The site on the small ribosomal subunit protein uS8 of Helicobacter acinonychis posed a problem of mixed chemistry. Aromatic side chains lay on a set of β-strands among acids, bases and amides, beside a charged loop at the end of a helix. A binder had to cover the nonpolar patch while leaving the surrounding polar groups either paired or in water.

The target sequence was: MVNDIIADSLTRLRNASMRRLEFTQLYYAKIVVSILEIFKEKGFIKDFNIKDKDKKQSVYVQLAYDEKGYSKISEVKRLSKPGRRVYKQKNELKRFKNGYGVIVVSTSKGVITNEEAYRQNVGGEVLCSIW

The starting binder was a nanobody, numbered here sequentially along its chain rather than by an antibody scheme: QVQLVESGGGLVQAGDSLRVSCAGSGFFSSLGAMGWFRQAPGKEREFVASIVFEVWTFYADSVRGRFTISRDNAESMMYLQMNSLKPEDTAVYYCAALVPSDFTSRRSEGYDYWGQGTQVTVSS

Here is the predicted structure of the unmutated complex.
């Protein structure tokens, strides 16, 4: 049983990246997929796919590396946790790591980046950060 | 718990096609990646092709465009279709597999299960 599926997923991504592996497997959750869509769009992972096997869904992630073999993920952190939620207002979301990093925010407009939340004039629960 | 058996090797002429097969048993559908490796006399075993979760395929540069890997989970089979064969393709071809986890699909060190190999000989 996983108490924080987002934290579990981020740990698996970090560990696989540190080992310079091509692929890792995550447990399925809609929120995890939403986070991965952002990570893929921003270039922190190369791709992901969802597979149904025997009534069980799994998420498979292809990790991204630069030409020198360094991971596209420098750091990934869980922010808001079960039992200690973290919320930020729009004016706290404009820029992260000088624009090189992303905060993933759960908002009334969906699961979006900090910069998109700022543009759409919304705050929300800050799920994780990545750079 | 997985057994892999290759078949379909043989002697062919340059320019010919050949399809080698890998029959699996056990929990075949749970395999995250399968691949083909080959070893020529006096050389190290080298990567040929891999297929990851029936979604991603990878090929060594020396075979790209000529070889096609495929997988049939219903029949517990993996295939390597080899077209436009060259004498330098002569080798023992091994199928290999691994269970889904954190892995690299293009290096032999990551594979848990191996077949015994099938000889492919391409004469000029």
């Amino acid at each position: 049983m996983v108490n924080d599926i987002i934290a579990d997923s981020l740990t698996r991504l970090r560990n696989a990246s540190m080992r310079r592996l091509e692929f890792t497997q995550l447990y399925y959750a809609k929120i995890v997929v939403s986070i991965l869509e952002i990570f893929k769009e921003k270039g922190f992972i190369k791709d992901f796919n969802i597979k149904d096997k025997d009534k069980k869904q799994s998420v498979y992630v292809q990790l991204a590396y630069d030409e020198k073999g360094y991971s596209k993920i420098s750091e990934v952190k869980r922010l808001s946790k079960p039992g200690r939620r973290v919320y930020k207002q729009k004016n706290e979301l404009k820029r992260f790591k000088n624009g090189y990093g992303v905060i993933v925010v759960s908002t009334s407009k969906g699961v979006i980046t900090n910069e998109e939340a700022y543009r759409q004039n919304v705050g929300g629960e800050v799920l994780c950060s990545i750079w | 718990q997985v057994q892999l058996v290759e078949s379909g090797g043989g002697l062919v002429q340059a320019g010919d096609s050949l399809r080698v097969s890998c029959a699996g048993s056990g929990f075949f559908s749970s395999l995250g990646a399968m691949g083909w490796f080959r070893q020529a006399p006096g050389k190290e075993r080298e990567f040929v092709a891999s297929i990851v979760f029936e979604v991603w395929t990878f090929y060594a540069d020396s075979v790209r465009g000529r070889f096609t890997i495929s997988r049939d989970n219903a029949e517990s089979m993996m295939y390597l279709q080899m077209n436009s064969l060259k004498p330098e393709d002569t080798a023992v071809y091994y199928c290999a597999a691994l269970v889904p986890s954190d892995f690299t699909s293009r290096r032999s060190e990551g594979y848990d299960y191996w077949g015994q190999g099938t000889q492919v000989t391409v004469s000029s």

The structures and effects on binding described here came from a structure prediction model, so they are plausible estimates and were never measured.

In the starting complex, the binder's CDR2 placed V52, W56 and F58 against target F23, and F53 against target Y60. W56 also reached target D47, F48, N49 and Y60 and hydrogen-bonded to D47 and Q62, while binder E54 formed a salt bridge with target K51. CDR3 ran along the target's L21 to T24, with binder F103 pairing backbone to backbone and T104, S105 and R106 gathered around target E22. Each design was compared with the parent sequence, the best found up to that point, and all edits refer to binder positions.

The first design, D102E+R107P in CDR3, was expected to hurt binding. D102 had rested against target L21 and T24 and hydrogen-bonded to T24, whereas R107 had no lasting contact. The variant could not be placed reliably, so its contacts were unknown. Proline restricts the backbone and may have distorted the loop, but its effect could not be separated from that of the longer acid.

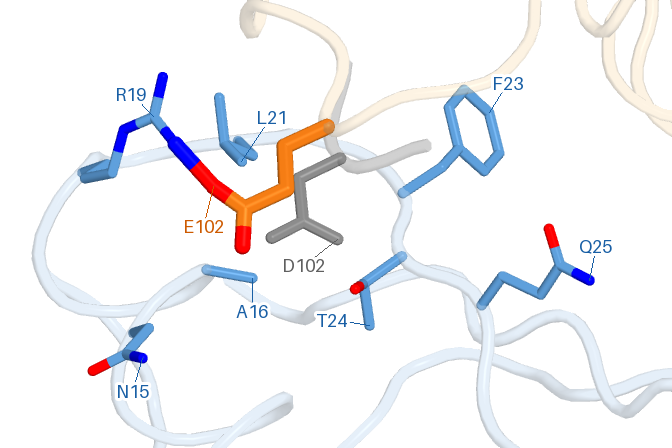
The D102E edit near target R19, L21 and T24, with the old side chain in gray, the new one in orange and target residues in blue. Dashes in these pictures mark polar contacts in a single prediction; some don't hold up in repeat predictions, and the text doesn't count them.

E54W+T104H was also expected to hurt. It removed the acid that had paired with target K51 and put an imidazole where a small threonine had touched target E22. No dependable complex emerged. Either the lost charge pair or the extra bulk at these polar positions could have been responsible.

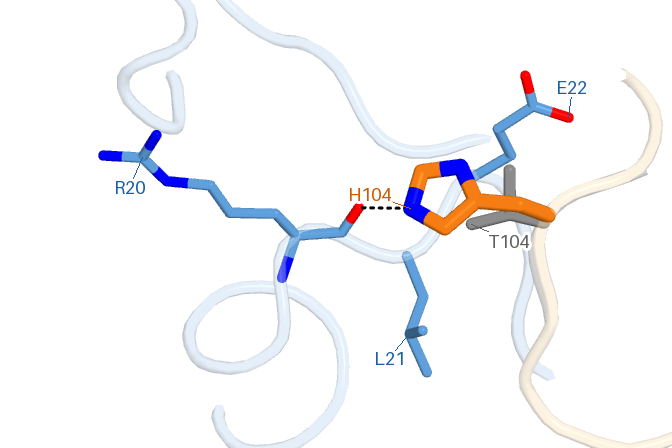
The T104H edit beside target R20, L21 and E22.

For F58Y+S105D, the expectation was again that binding would suffer, and the binder's position was uncertain. F58 had lain against target F23, and S105 had hydrogen-bonded to target E22. Aspartate would bring a negative charge next to that glutamate, a plausible source of repulsion, although tyrosine's added hydroxyl might also have suited the aromatic patch poorly.

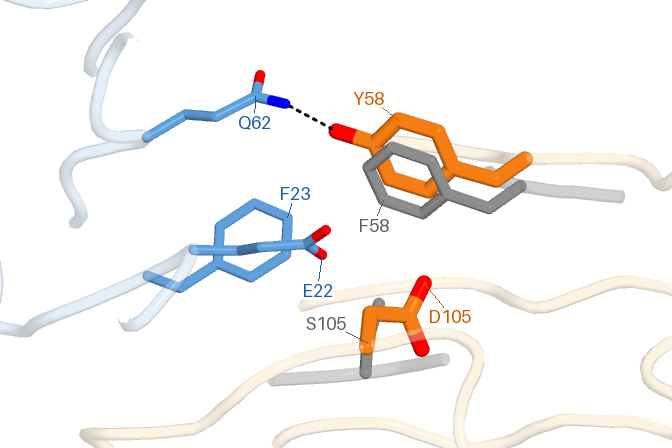
The F58Y and S105D edits with target E22, F23 and Q62.

F53W+F58L, both in CDR2, was expected to help. Where F53 had touched only target Y60, the larger indole spanned F23, T24, Q25 and Y60, and L58 preserved the contact with F23. Elsewhere, binder W56 reached target V61 and binder T104 gained a hydrogen bond to the backbone of target E22, while the salt bridge from binder E54 to target K51 disappeared. Broader coverage by tryptophan was an attractive explanation, though leucine may have shared in the gain. Both edits entered the parent sequence.

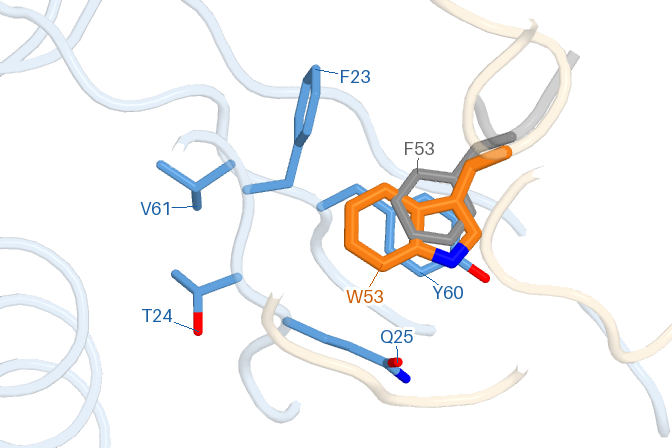
The F53W edit among target F23, T24, Q25 and Y60.

W53F+L58F+P100L was expected to hurt badly. It undid the two preceding edits and replaced a CDR3 proline that no longer held a steady contact with the target. The model found no convincing placement. Giving up the indole's reach probably cost something, and the proline may have been shaping CDR3 even without touching the target.

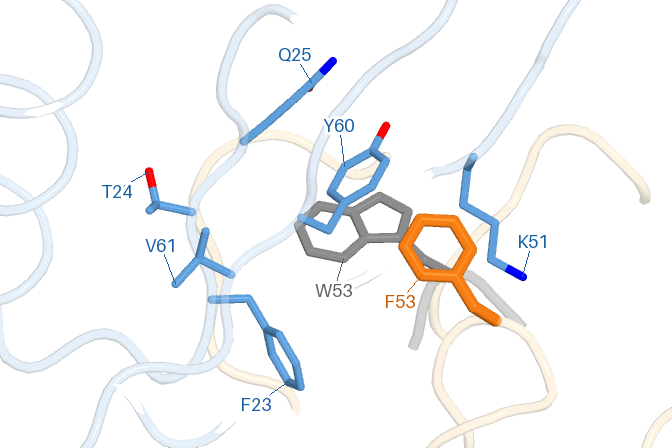
The W53F edit with target F23, T24, Q25 and Y60.

With S29W+F103Y, the predicted harm was likewise large. In CDR1, the backbone of S29 had hydrogen-bonded to target K53. F103 had set its ring against target F23 and its backbone against that of E22 and F23. The variant's binding geometry was unresolved, leaving open whether the bulky tryptophan, the new hydroxyl or both were at fault.

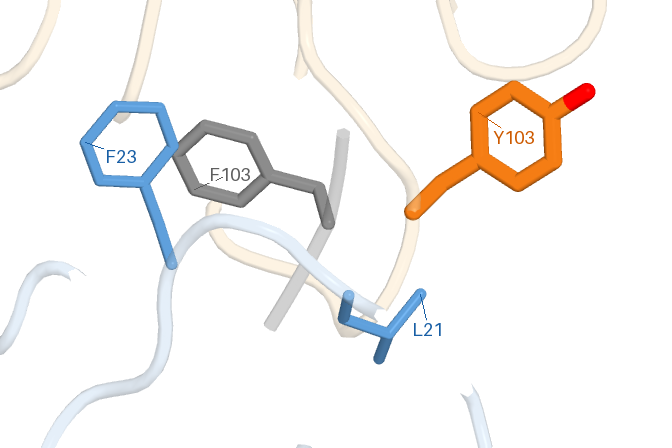
The F103Y edit near target L21 and F23, with the variant laid onto the earlier design's pose.

D102H+F103I was expected to hurt substantially. In the parent sequence, D102 formed a salt bridge with R19 on the target's helix. Histidine still touched target L21 and hydrogen-bonded to T24, but lost that bridge. I103 kept both the backbone pairing and the contact with target F23, while binder T104 lost its bond to the E22 backbone. The missing charge pair was the most visible cause, although a branched aliphatic side chain might also have fitted F23 less well than a ring.

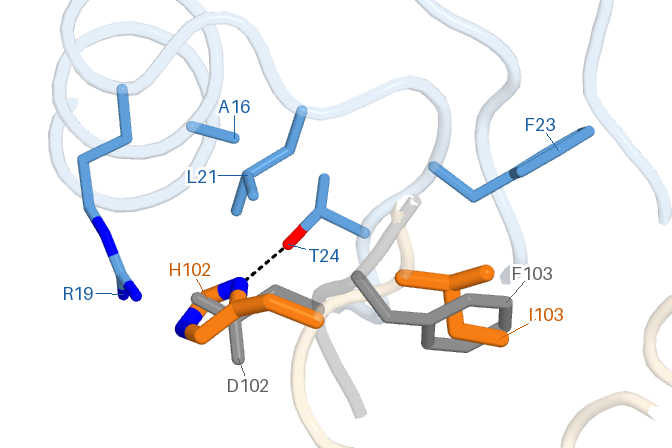
The D102H and F103I edits with target R19, L21, F23 and T24.

The combination E54D+D102E+T104N was expected to help. D54, like the glutamate before it, only grazed target K51. E102 retained the salt bridge with target R19 and the contacts with L21 and T24. N104 stayed against target E22, without threonine's hydrogen bond to its backbone. These contacts did not explain the gain, though a longer acid might have met R19 more comfortably. All three edits were carried forward, and the presence of D102E here suggested that proline had been the greater difficulty in the first design.

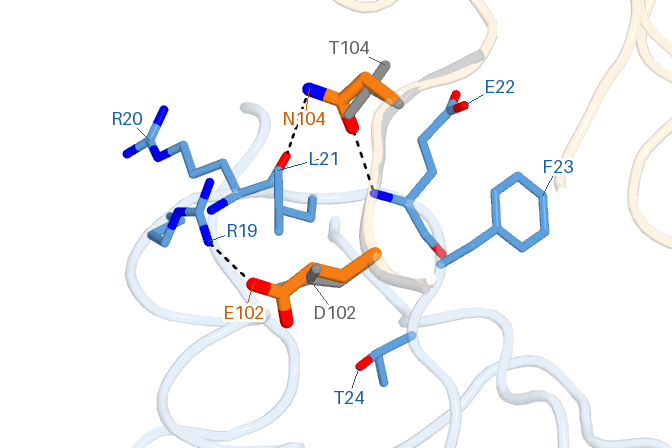
The D102E and T104N edits beside target R19, L21, E22 and T24.

On its own, W53I was expected to hurt. Isoleucine kept target Y60 and gained a contact and a backbone hydrogen bond with K51, but gave up F23, T24 and Q25. Binder P100 now touched Y60, while binder V55, W56 and S101 lost contacts with target K51, V61 and Q25, respectively. This single edit supported the inference that the broad indole was valuable because it joined neighboring strands in a way that the smaller side chain could not.

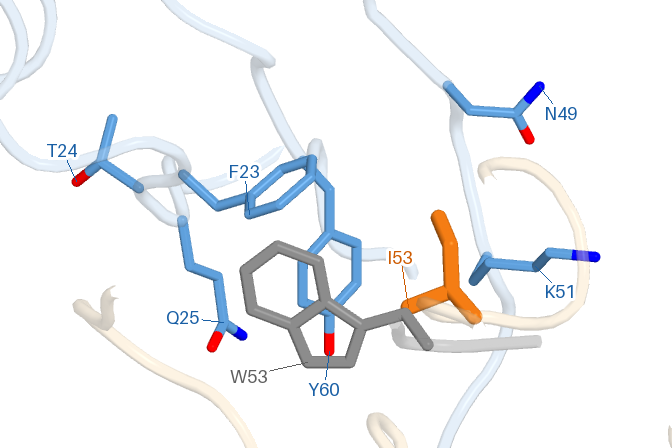
The W53I edit with target F23, T24, Q25, K51 and Y60.

Another single edit, F103E, was expected to hurt severely. Glutamate formed a salt bridge with target R19, but the contact with F23 and the backbone pairing with E22 and F23 were lost. Target Q25 also lost its contact with binder W53, along with its contact and backbone hydrogen bond with binder S101. A new charge pair was apparently poor compensation for a nonpolar anchor that held CDR3 along the strand.

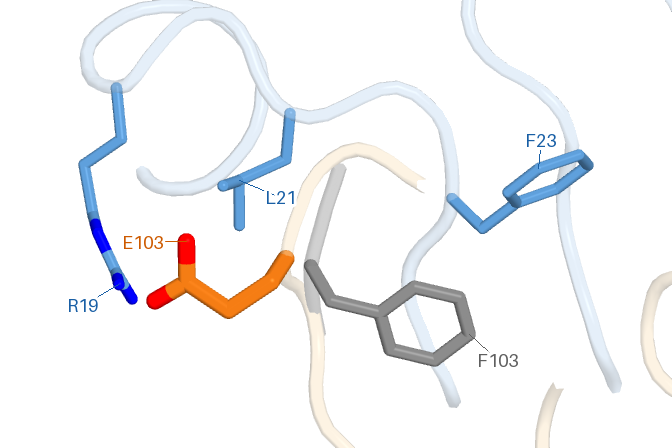
The F103E edit near target R19, L21 and F23.

A large loss was predicted for W53V+W56Y. Both tryptophans had touched target F23 and Y60, and W56 had extended across D47 to N49, V61 and Q62, hydrogen-bonding to D47 and Q62. No trustworthy arrangement was obtained for the variant. Valine offers far less surface, and tyrosine places its hydrogen-bond donor differently, so the pair probably weakened the center of the interface, in unknown shares.

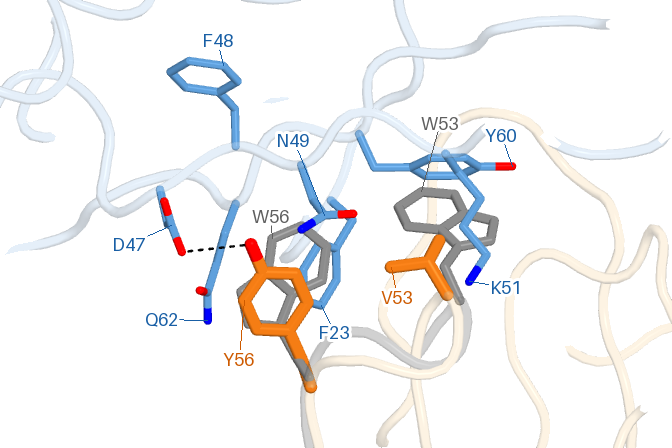
The W53V and W56Y edits with target F23, D47, N49, Y60 and Q62.

G32N, in CDR1, was expected to help. Neither glycine nor asparagine made a persistent contact with the target, and the only other changes were losses, between binder W53 and target Q25 and between binder W56 and target V61. The contacts therefore offered no explanation. Replacing a flexible glycine may have steadied the binder's loops, but that remained conjecture. N32 became part of the parent sequence.

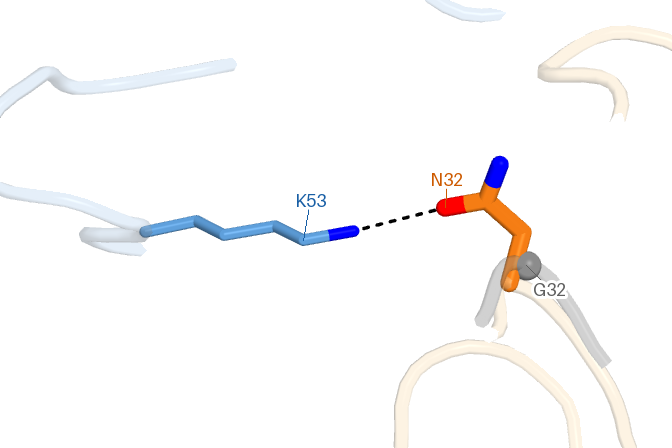
The G32N edit, shown with target K53.

W53M+N104Q+S105Y was expected to do considerable harm. Methionine retained target Y60 but lost F23 and T24. Q104 left target E22 and only brushed R19, R20 and L21, and Y105 exchanged serine's hydrogen bonds to E22 for a contact with F23. Binder V55 and E102 lost their contacts with target K51 and L21, respectively, and binder S101 lost its backbone bond to target Q25. The aromatic patch and the polar loop both seemed less well served, and no one edit could be singled out.

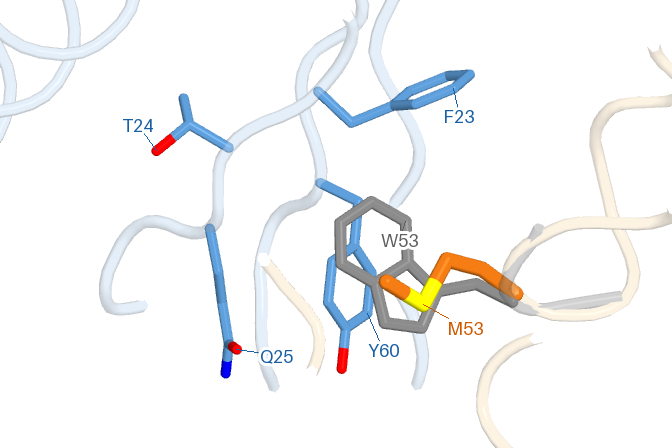
The W53M edit among target F23, T24, Q25 and Y60.

S30W+W56H, too, was expected to hurt greatly, and its complex could not be modelled with confidence. S30 had made only glancing contact with target K53. Histidine can donate a hydrogen bond, but its small ring would be unlikely to cover the stretch from target F23 to N49 as W56 had. The added bulk in CDR1 might also have interfered.

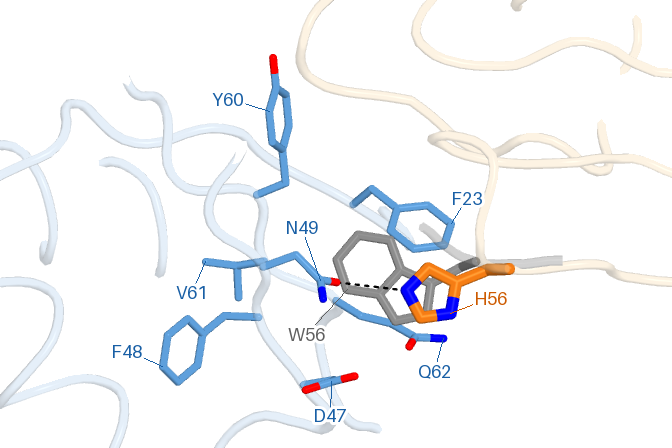
The W56H edit with target F23, D47, F48, N49, Y60 and Q62.

D54E was expected to make little difference, and the parent sequence was kept. Either acid remained at the fringe of target K51. This reversal suggested that the earlier gain from E54D+D102E+T104N had come mainly from one or both of its CDR3 edits.

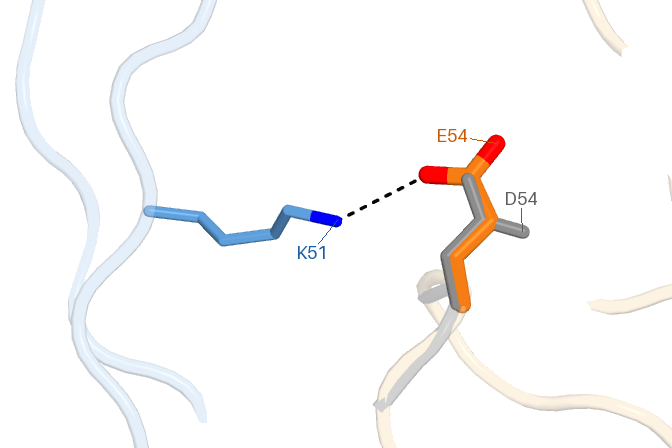
The D54E edit beside target K51.

The best design overall carried G32N+F53W+E54D+F58L+D102E+T104N. Its interface was modelled confidently, and it was expected to bind far better than the starting nanobody.

Its sequence was: QVQLVESGGGLVQAGDSLRVSCAGSGFFSSLNAMGWFRQAPGKEREFVASIVWDVWTLYADSVRGRFTISRDNAESMMYLQMNSLKPEDTAVYYCAALVPSEFNSRRSEGYDYWGQGTQVTVSS

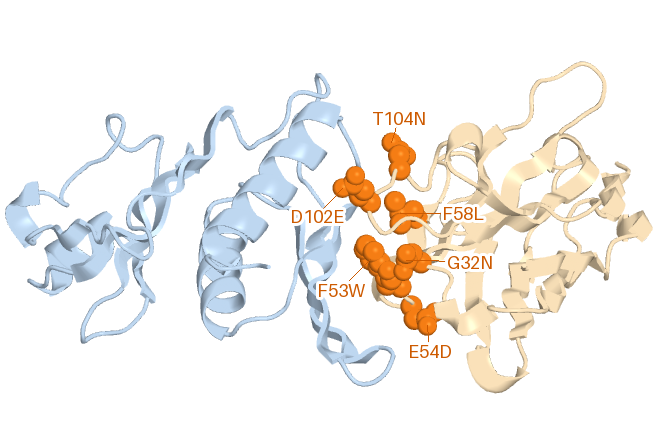
The whole final complex, with the target in pale blue, the binder in pale orange and the side chains that differ from the start as orange spheres.

Taken together, the predictions favored broad nonpolar coverage of target F23 and Y60. Tryptophans at binder positions 53 and 56 supplied it, the latter also hydrogen-bonding to target D47 and Q62, with V52 and L58 alongside. In CDR3 they favored phenylalanine at 103 against target F23, with the binder's backbone paired to target E22, F23 and Q25. The polar rim was best met by an acid at binder position 102 for target R19, and by the compact N104 and S105, together with R106, around target E22. Asparagine at binder position 32 was preferred to glycine for reasons the contacts did not reveal, and either acid served at 54.

The clearest things to avoid in the binder were a smaller aliphatic side chain at 53 and a negative charge at 103. The predictions also argued against smaller rings at 56, loss of the acid at 102, acid or bulk at 105, large rings at 29 and 30, and adding or removing proline in CDR3, although those edits were seen only in combination with others.